# Mutating an antibody Fv against an anti-sigma factor antagonist

The target was an anti-sigma factor antagonist from Acanthopleuribacteraceae.

Target sequence: MTVKCDTLDNLTVIRVAGRLDSVTCSELEDKTLRTIGAGQHNLILDLSEVPFISSAGLRVILIATKKVHGQGKLVLCGLKAQVREIIEMAGFHNIIKVYDDLEGAKAVFG

Starting Fv, numbered sequentially along each chain: VH: EVQLVQSGAEVKKPGSSVKVSCKASGYTFTDHPMHWVRQAPGQGLEWIGYIDPEDGETKYAQKFQGRVTLTSDKSTSTAYMELSSLRSEDTAVYYCARKEPLMFALDVWGQGTTVTVSS VL: DIQMTQSPSSLSASVGDRVTITCRASEHVLILLSWYQQKPGKVPKLLIYNADFLNEGVPSRFSGSGSGTDFTLTISSLQPEDVATYYCQHSLNNIFTFGQGTRLEIK

Predicted structure:
Amino acid sequence: MTVKCDTLDNLTVIRVAGRLDSVTCSELEDKTLRTIGAGQHNLILDLSEVPFISSAGLRVILIATKKVHGQGKLVLCGLKAQVREIIEMAGFHNIIKVYDDLEGAKAVFG
Amino acid sequence: EVQLVQSGAEVKKPGSSVKVSCKASGYTFTDHPMHWVRQAPGQGLEWIGYIDPEDGETKYAQKFQGRVTLTSDKSTSTAYMELSSLRSEDTAVYYCARKEPLMFALDVWGQGTTVTVSS
Amino acid sequence: DIQMTQSPSSLSASVGDRVTITCRASEHVLILLSWYQQKPGKVPKLLIYNADFLNEGVPSRFSGSGSGTDFTLTISSLQPEDVATYYCQHSLNNIFTFGQGTRLEIK
């Protein structure tokens, strides 16, 4: 699993590749929380190279969403079919905006 | 302060209907789905369904499908539960409870409305 | 439908005891599990949400753990005011199902 962050102005794109599970999710949590702690409250989580997300991965997304709430927003993009199904079963799509790809997600931040 | 205030106790005959109201205050009504839960005497909690006041979306527990109708009125911040074809086993306390979306849980509960169904 | 089974159905413990209540889902519910406390004659109160997050104003002696199918509510040091029935509840697919409850009493 790899995590890459690219910040432009007041938008940070966090790209994840590989499984988001209990073994791998701590790196994403650390980088996301550091980004928010540095003052970045507008986040895109690009999951286009993530084939699987576990309960631990969902927890990281929730923590980040709660942390930016009121100051900015976190959105998701590029969900593969299995990950989209898990996101929808959990109801996360009702509290987090989901976009087809990174370009669509970036457009929301202007 | 967030509050849910329900209508008063009802005594109904079998075969009739009951409509319970739940008036919300202290928050933006359309930001939180409203759930309904009942508790028969001496029994546990039983989920009935929800309504999302933002768009009117509803979902009902299978047991109540066809007998329950959930509605809301944005202008009065009030949710309603109507249960038809009442039977004696519908005797219970009926609660409204709001969902906190980020918690996926019921964080504020109404005081409950006792519905008694007897002949 | 997903069934939620709590264990034990009832228990007695002494003030100061560590109390553990379990909840098992018949299917995987991710982390979408909450715990409620209902004191006699009172309305239910949310204690724990999303498996292990403590709700605002809930004493820190309460904690939750688990994911998937097996979940635990723990009271680290039982207090007299903790006499209540405790319910777990899942919310997978926006369907809310409660466990049958666990009645907790003081010896």
């Amino acid at each position: 699993m790899t995590v890459k962050c690219d910040t432009l102005d007041n938008l940070t794109v966090i790209r994840v590749a590989g499984r988001l599970d209990s073994v791998t999710c701590s790196e994403l949590e650390d980088k996301t929380l550091r980004t928010i702690g540095a003052g970045q409250h507008n986040l895109i989580l690009d999951l286009s190279e993530v084939p699987f997300i576990s309960s631990a991965g969902l927890r990281v997304i929730l923590i980040a969403t709660k942390k930016v709430h009121g100051q900015g927003k976190l959105v998701l993009c590029g969900l593969k079919a299995q990950v989209r199904e898990i996101i929808e079963m959990a109801g996360f799509h009702n509290i987090i905006k989901v976009y087809d790809d990174l370009e669509g997600a970036k457009a929301v931040f202007g | 302060e967030v509050q849910l205030v329900q209508s008063g106790a009802e005594v109904k005959k079998p075969g009739s209907s009951v409509k319970v109201s739940c008036k919300a205050s202290g928050y933006t009504f359309t930001d939180h789905p409203m759930h309904w839960v009942r508790q028969a005497p001496g029994q546990g909690l039983e989920w009935i369904g929800y309504i999302d006041p933002e768009d009117g979306e509803t979902k009902y527990a299978q047991k109540f499908q066809g007998r329950v109708t959930l509605t809301s009125d944005k202008s009065t911040s009030t949710a309603y539960m109507e249960l038809s074809s009442l039977r004696s086993e519908d005797t219970a306390v009926y609660y409204c409870a709001r969902k906190e979306p980020l918690m996926f849980a019921l964080d504020v509960w109404g005081q409950g409305t006792t519905v008694t169904v007897s002949s | 439908d997903i069934q939620m089974t709590q264990s034990p159905s009832s228990l007695s413990a002494s003030v100061g005891d560590r109390v553990t209540i379990t909840c098992r889902a018949s299917e995987h519910v991710l982390i979408l599990l909450s715990w409620y406390q209902q004191k006699p004659g009172k309305v239910p109160k949310l204690l724990i949400y999303n498996a292990d997050f403590l709700n605002e104003g809930v004493p820190s002696r309460f904690s939750g753990s688990g994911s998937g199918t097996d979940f635990t509510l723990t009271i680290s040091s039982l207090q007299p005011e903790d006499v209540a029935t405790y319910y777990c509840q899942h919310s997978l697919n926006n369907i809310f199902t409660f466990g049958q409850g666990t009645r907790l009493e003081i010896k």

Every effect reported here rests on how a model rated a predicted interface, so structures and outcomes alike were computed rather than measured.

## 1. Light F53H/N93S

Light F53H/N93S gave a large predicted loss. Light F53 had rested against target R59 and I63, while light N93 made a backbone-to-backbone hydrogen bond with target M89. The candidate could not be placed reliably, and neither mutation could be blamed alone.

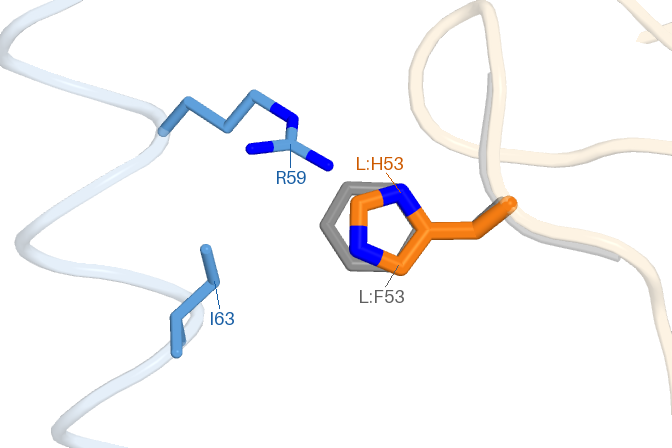
Light F53H is overlaid on the earlier pose, with the old side chain gray, the new one orange and target R59 and I63 blue. Throughout, dashed lines are the polar contacts of just the one model drawn; the description keeps to bonds found in a majority of the models.

## 2. Light L92I

Light L92I was predicted to be neutral, and the starting Fv remained the working design. Both isomers touched target M89, suggesting that this hydrophobic contact tolerated different branching.

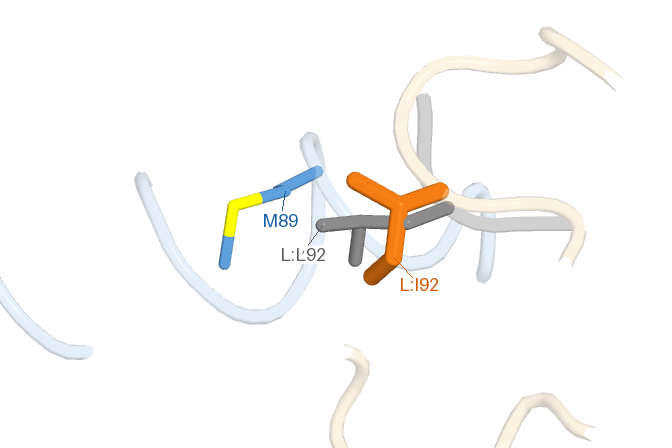
Light L92I is shown beside target M89.

## 3. Light L30S

With light L30S, predicted binding was sharply reduced. This CDR-L1 leucine had sat against target L58, I86 and A90, and the candidate had no dependable pose. A small polar serine probably could not cover that hydrophobic patch.

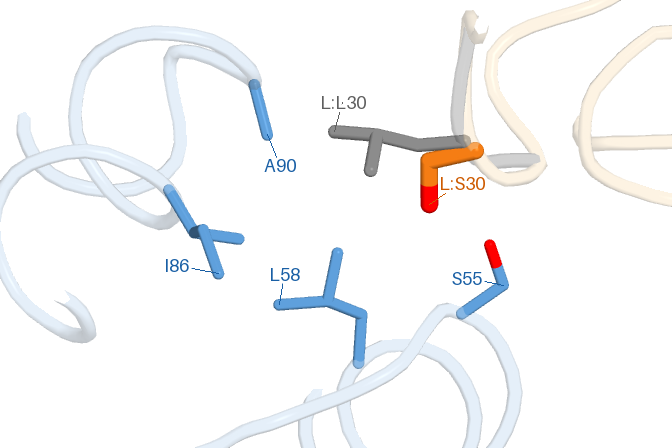
Light L30S is overlaid on the earlier pose with target S55, L58, I86 and A90.

## 4. Light F53N

Light F53N badly underperformed in silico. It removed the CDR-L2 ring lying against target R59 and I63, leaving the binding mode uncertain. Asparagine may have suited their nonpolar carbons poorly, at least in this background.

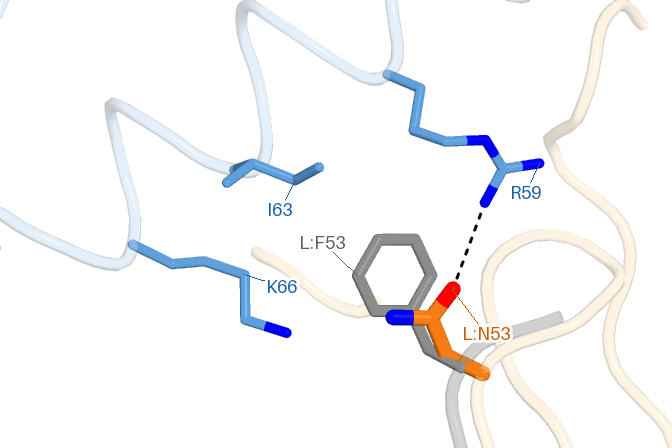
Light F53N appears with target R59, I63 and K66.

## 5. Light Y49V

Light Y49V was predicted to be very harmful. The framework tyrosine had hydrogen-bonded to target K66, which a valine side chain cannot do. Without a trustworthy pose, however, the loss could not be pinned on that bond.

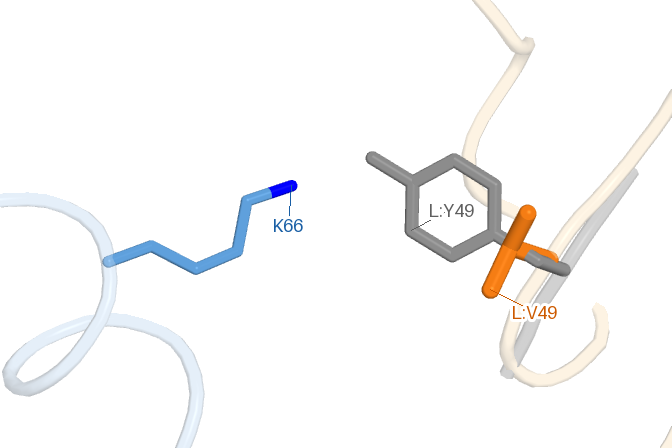
Light Y49V is drawn near target K66.

## 6. Light L32F

A large predicted loss followed light L32F. The CDR-L1 leucine had contacted target A90, and no convincing pose emerged with phenylalanine. The ring may have been too bulky there.

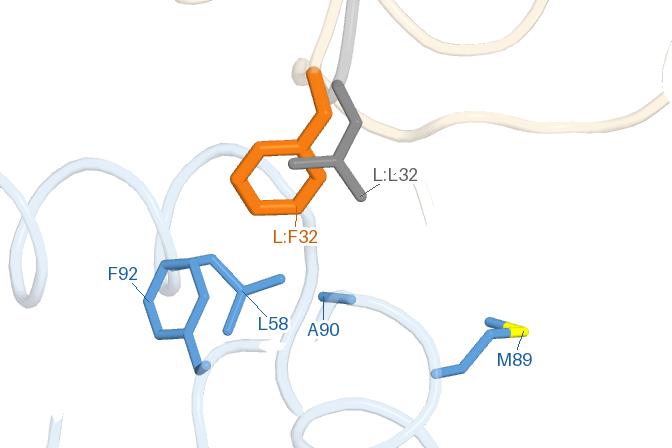
Light L32F is shown with target L58, M89, A90 and F92.

## 7. Light I31F

Light I31F greatly outperformed the working design in silico and was carried forward. In CDR-L1, isoleucine had touched target S55 and R59. Phenylalanine kept R59, reached target L58, L62 and F92, and made a backbone hydrogen bond to S55. The larger ring probably filled a hydrophobic space that isoleucine had left open.

Nearby, light L30 picked up target S55, and light N50 traded its contact with target L62 for a backbone hydrogen bond to target R59.

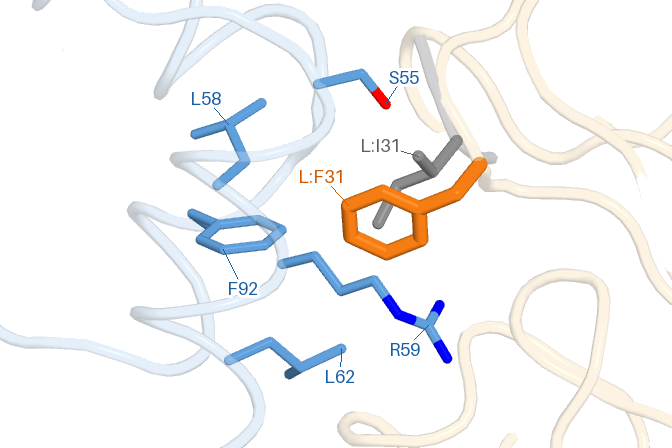
Light I31F appears among target S55, L58, R59, L62 and F92.

## 8. Light N50M

Light N50M was predicted to be strongly deleterious. In CDR-L2, methionine touched target L62 but gave up the hydrogen bond to target R59. Light L30 lost target S55, light F31 lost its bond to that serine, and heavy F104 lost target G91. Accommodating methionine apparently disturbed the wider interface.

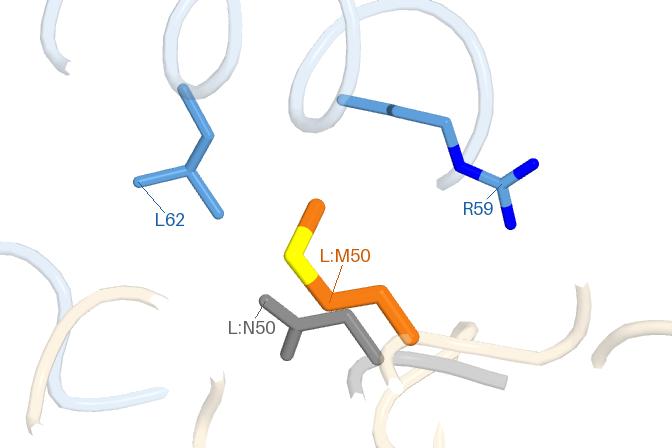
Light N50M is drawn with target R59 and L62.

## 9. Heavy F104Y

Predicted binding was greatly reduced by heavy F104Y. This CDR-H3 ring had nestled against target G91, F92 and I95, whereas the candidate could not be positioned with confidence. The added hydroxyl may have lacked room or a polar partner.

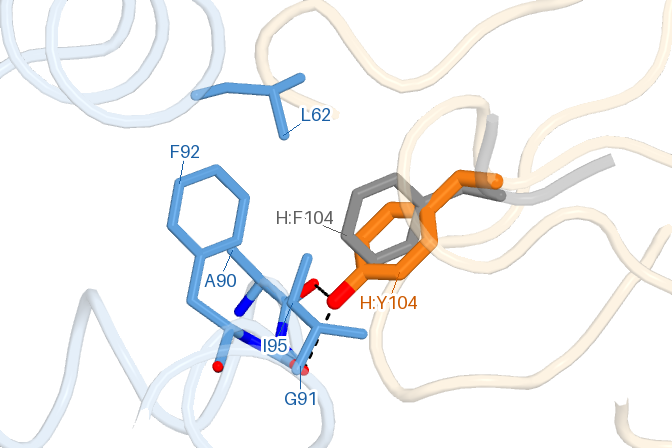
Heavy F104Y is shown with target L62, A90, G91, F92 and I95.

## 10. Light Y49G

Light Y49G brought a predicted gain and joined the working design. The hydrogen bond to target K66 disappeared, and glycine made no consistent contact. Instead, light F53 reached target L62, and light N94 hydrogen-bonded to target N94.

The tyrosine's bond was therefore dispensable here. Removing the side chain may have let neighboring loops settle in a way that branched valine did not, although valine was tested before light I31F was present.

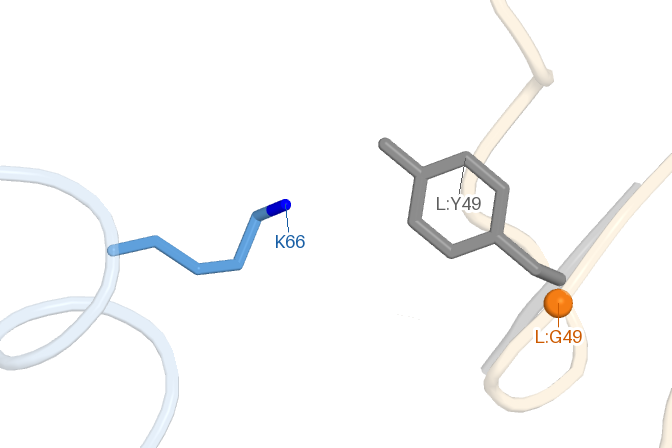
Light Y49G appears near target K66.

## 11. Heavy L102F/light N94Q

Heavy L102F/light N94Q was predicted to be beneficial, and both mutations were kept. Heavy F102 touched target K66, H69 and I95, as leucine had. In CDR-L3, light Q94 exchanged the bond to target N94 for hydrogen bonds to the backbone of target E88 and M89, and also touched target G91. Heavy F104 gained target L62, while light F53 lost target L62 and K66.

Glutamine's longer reach and phenylalanine's broader surface were both plausible contributors, but neither was tested alone.

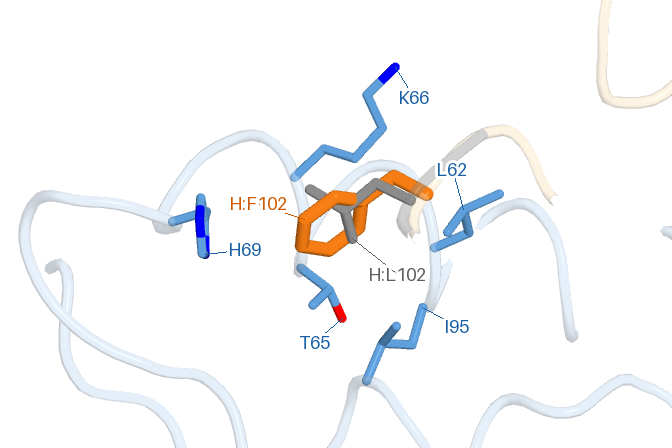
Heavy L102F is drawn with target L62, T65, K66, H69 and I95.

## 12. Light F53G

Light F53G left predicted binding essentially unchanged and was not adopted. The ring's contacts with target R59 and I63 vanished without replacement. The contacts did not explain the contrast with light F53N. Perhaps the mutations kept since then had made the ring dispensable, or perhaps a polar side chain cost more than having none.

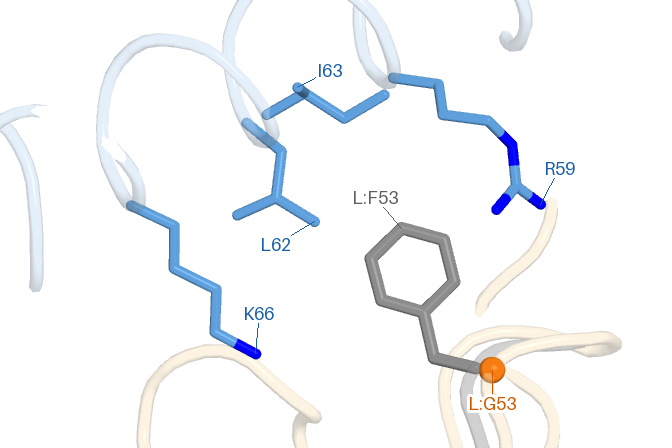
Light F53G is shown with target R59, L62, I63 and K66.

## 13. Light L92T

The light L92T candidate underperformed in silico. Threonine still touched target M89, but light Q94 lost its bond to that residue's backbone and light F53 lost target R59. New contacts, from heavy F102 to target L62 and T65 and from light L30 to target M89, did not compensate. A smaller, more polar side chain may have supported CDR-L3 less well.

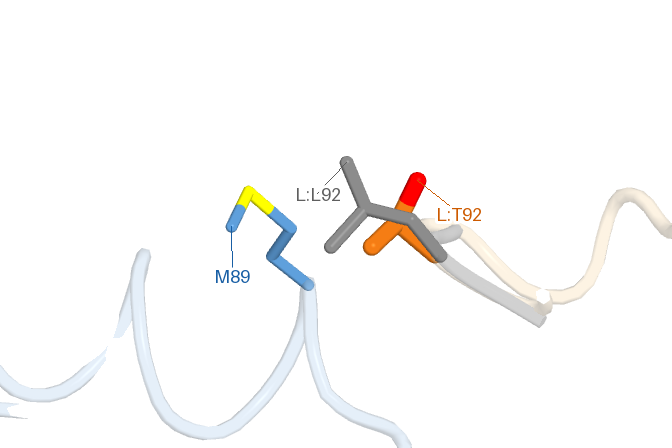
Light L92T appears beside target M89.

## 14. Light N93Y

Light N93Y was predicted to be harmless but was not retained. Tyrosine preserved both the packing and the backbone-to-backbone hydrogen bond with target M89. That bond uses no side-chain atoms, which probably explained the tolerance.

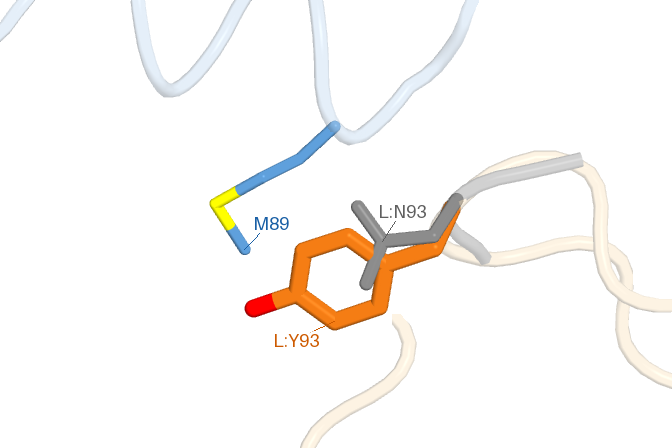
Light N93Y is drawn beside target M89.

## 15. Light D52K

Light D52K produced a predicted loss. The CDR-L2 aspartate had formed a salt bridge with target R59. Lysine still touched the arginine but put positive charge beside it, probably turning attraction into repulsion.

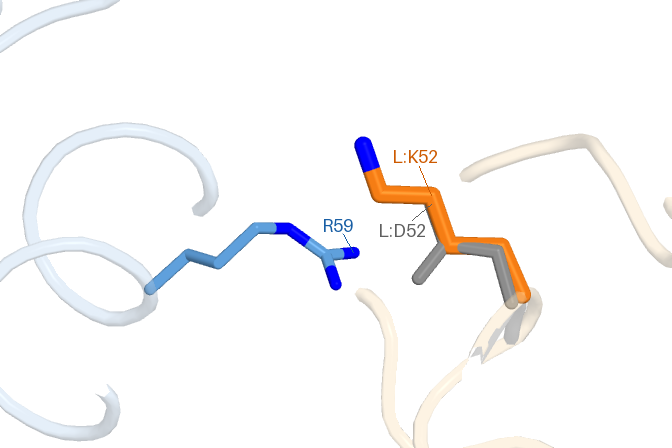
Light D52K is shown next to target R59.

## 16. Light L92Y

With light L92Y, predicted binding was about unchanged, so leucine stayed. Tyrosine maintained the contact with target M89, while light L30 regained target S55 and light F31 regained its backbone hydrogen bond there. Like leucine and isoleucine, tyrosine seemed to offer the methionine enough nonpolar surface.

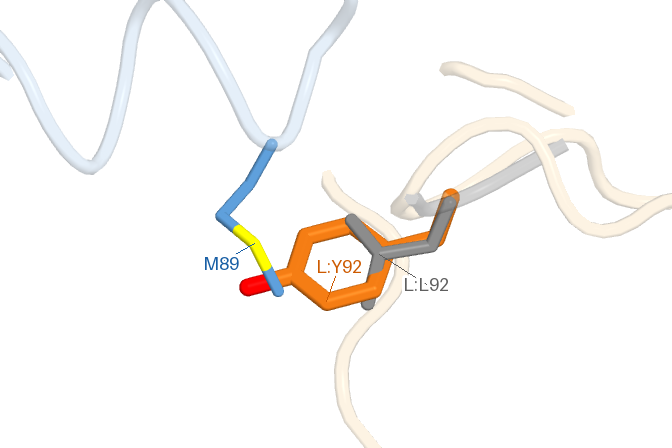
Light L92Y appears next to target M89.

## 17. Heavy F102Y/light L92S

Heavy F102Y/light L92S was predicted to be highly deleterious. Heavy Y102 kept target K66 and I95 but swapped H69 for L62, and light S92 only grazed target M89. Although light L30 gained target M89, heavy F104 lost target G91 and I95, and light Q94 lost its bond to the M89 backbone. That last change echoed light L92T and suggested a role for serine, but the mutations were not separated.

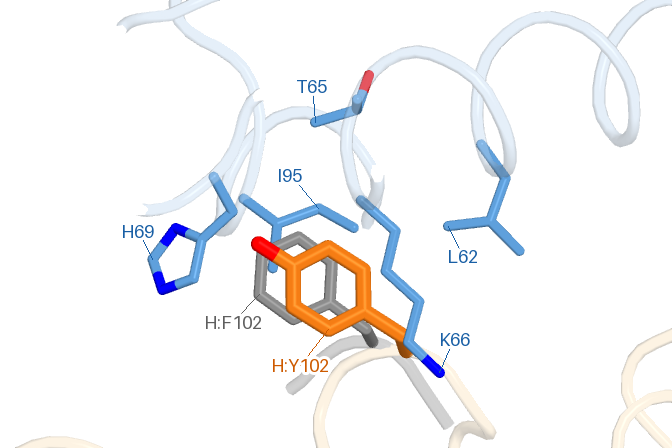
Heavy F102Y is drawn with target L62, T65, K66, H69 and I95.

## The final design

The best design was candidate 11, carrying heavy L102F and light I31F/Y49G/N94Q. It far outperformed the starting Fv in silico, and its interface was predicted with confidence.

Final sequence: VH: EVQLVQSGAEVKKPGSSVKVSCKASGYTFTDHPMHWVRQAPGQGLEWIGYIDPEDGETKYAQKFQGRVTLTSDKSTSTAYMELSSLRSEDTAVYYCARKEPFMFALDVWGQGTTVTVSS VL: DIQMTQSPSSLSASVGDRVTITCRASEHVLFLLSWYQQKPGKVPKLLIGNADFLNEGVPSRFSGSGSGTDFTLTISSLQPEDVATYYCQHSLNQIFTFGQGTRLEIK

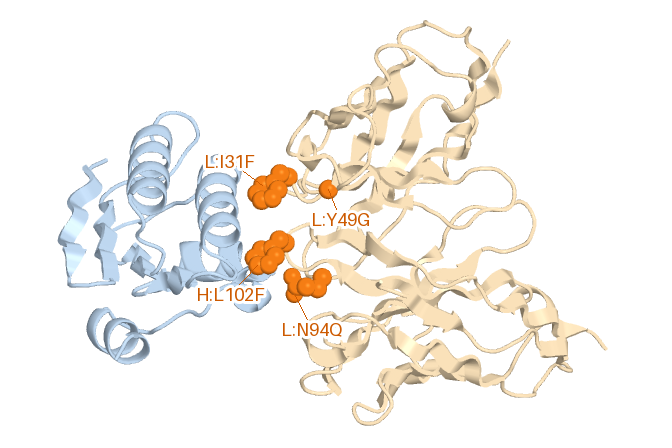
The whole complex is shown with the target pale blue, the binder pale orange and the mutated side chains as orange spheres.

## What this target wants

The predictions favored hydrophobic coverage of the target's largely helical surface around L58, L62, A90, F92 and I95. Phenylalanine at light 31 gave the clearest single gain, alongside leucines at light 30 and 32 and phenylalanine at heavy 104. Against target M89, light 92 did about equally well with leucine, isoleucine or tyrosine.

Around target R59, the predictions preferred aspartate at light 52 and asparagine at light 50. Glutamine at light 94, reaching the target backbone, was favored together with phenylalanine at heavy 102. Glycine was helpful at light 49, and in the final background light 53 tolerated glycine and light 93 tolerated tyrosine.

The predictions argued against small polar residues at light 30 or 92, phenylalanine at light 32, methionine at light 50, positive charge at light 52 and a hydroxyl on heavy F104. Valine at light 49 and asparagine at light 53 were also strongly disfavored, though both were tested only in the starting Fv.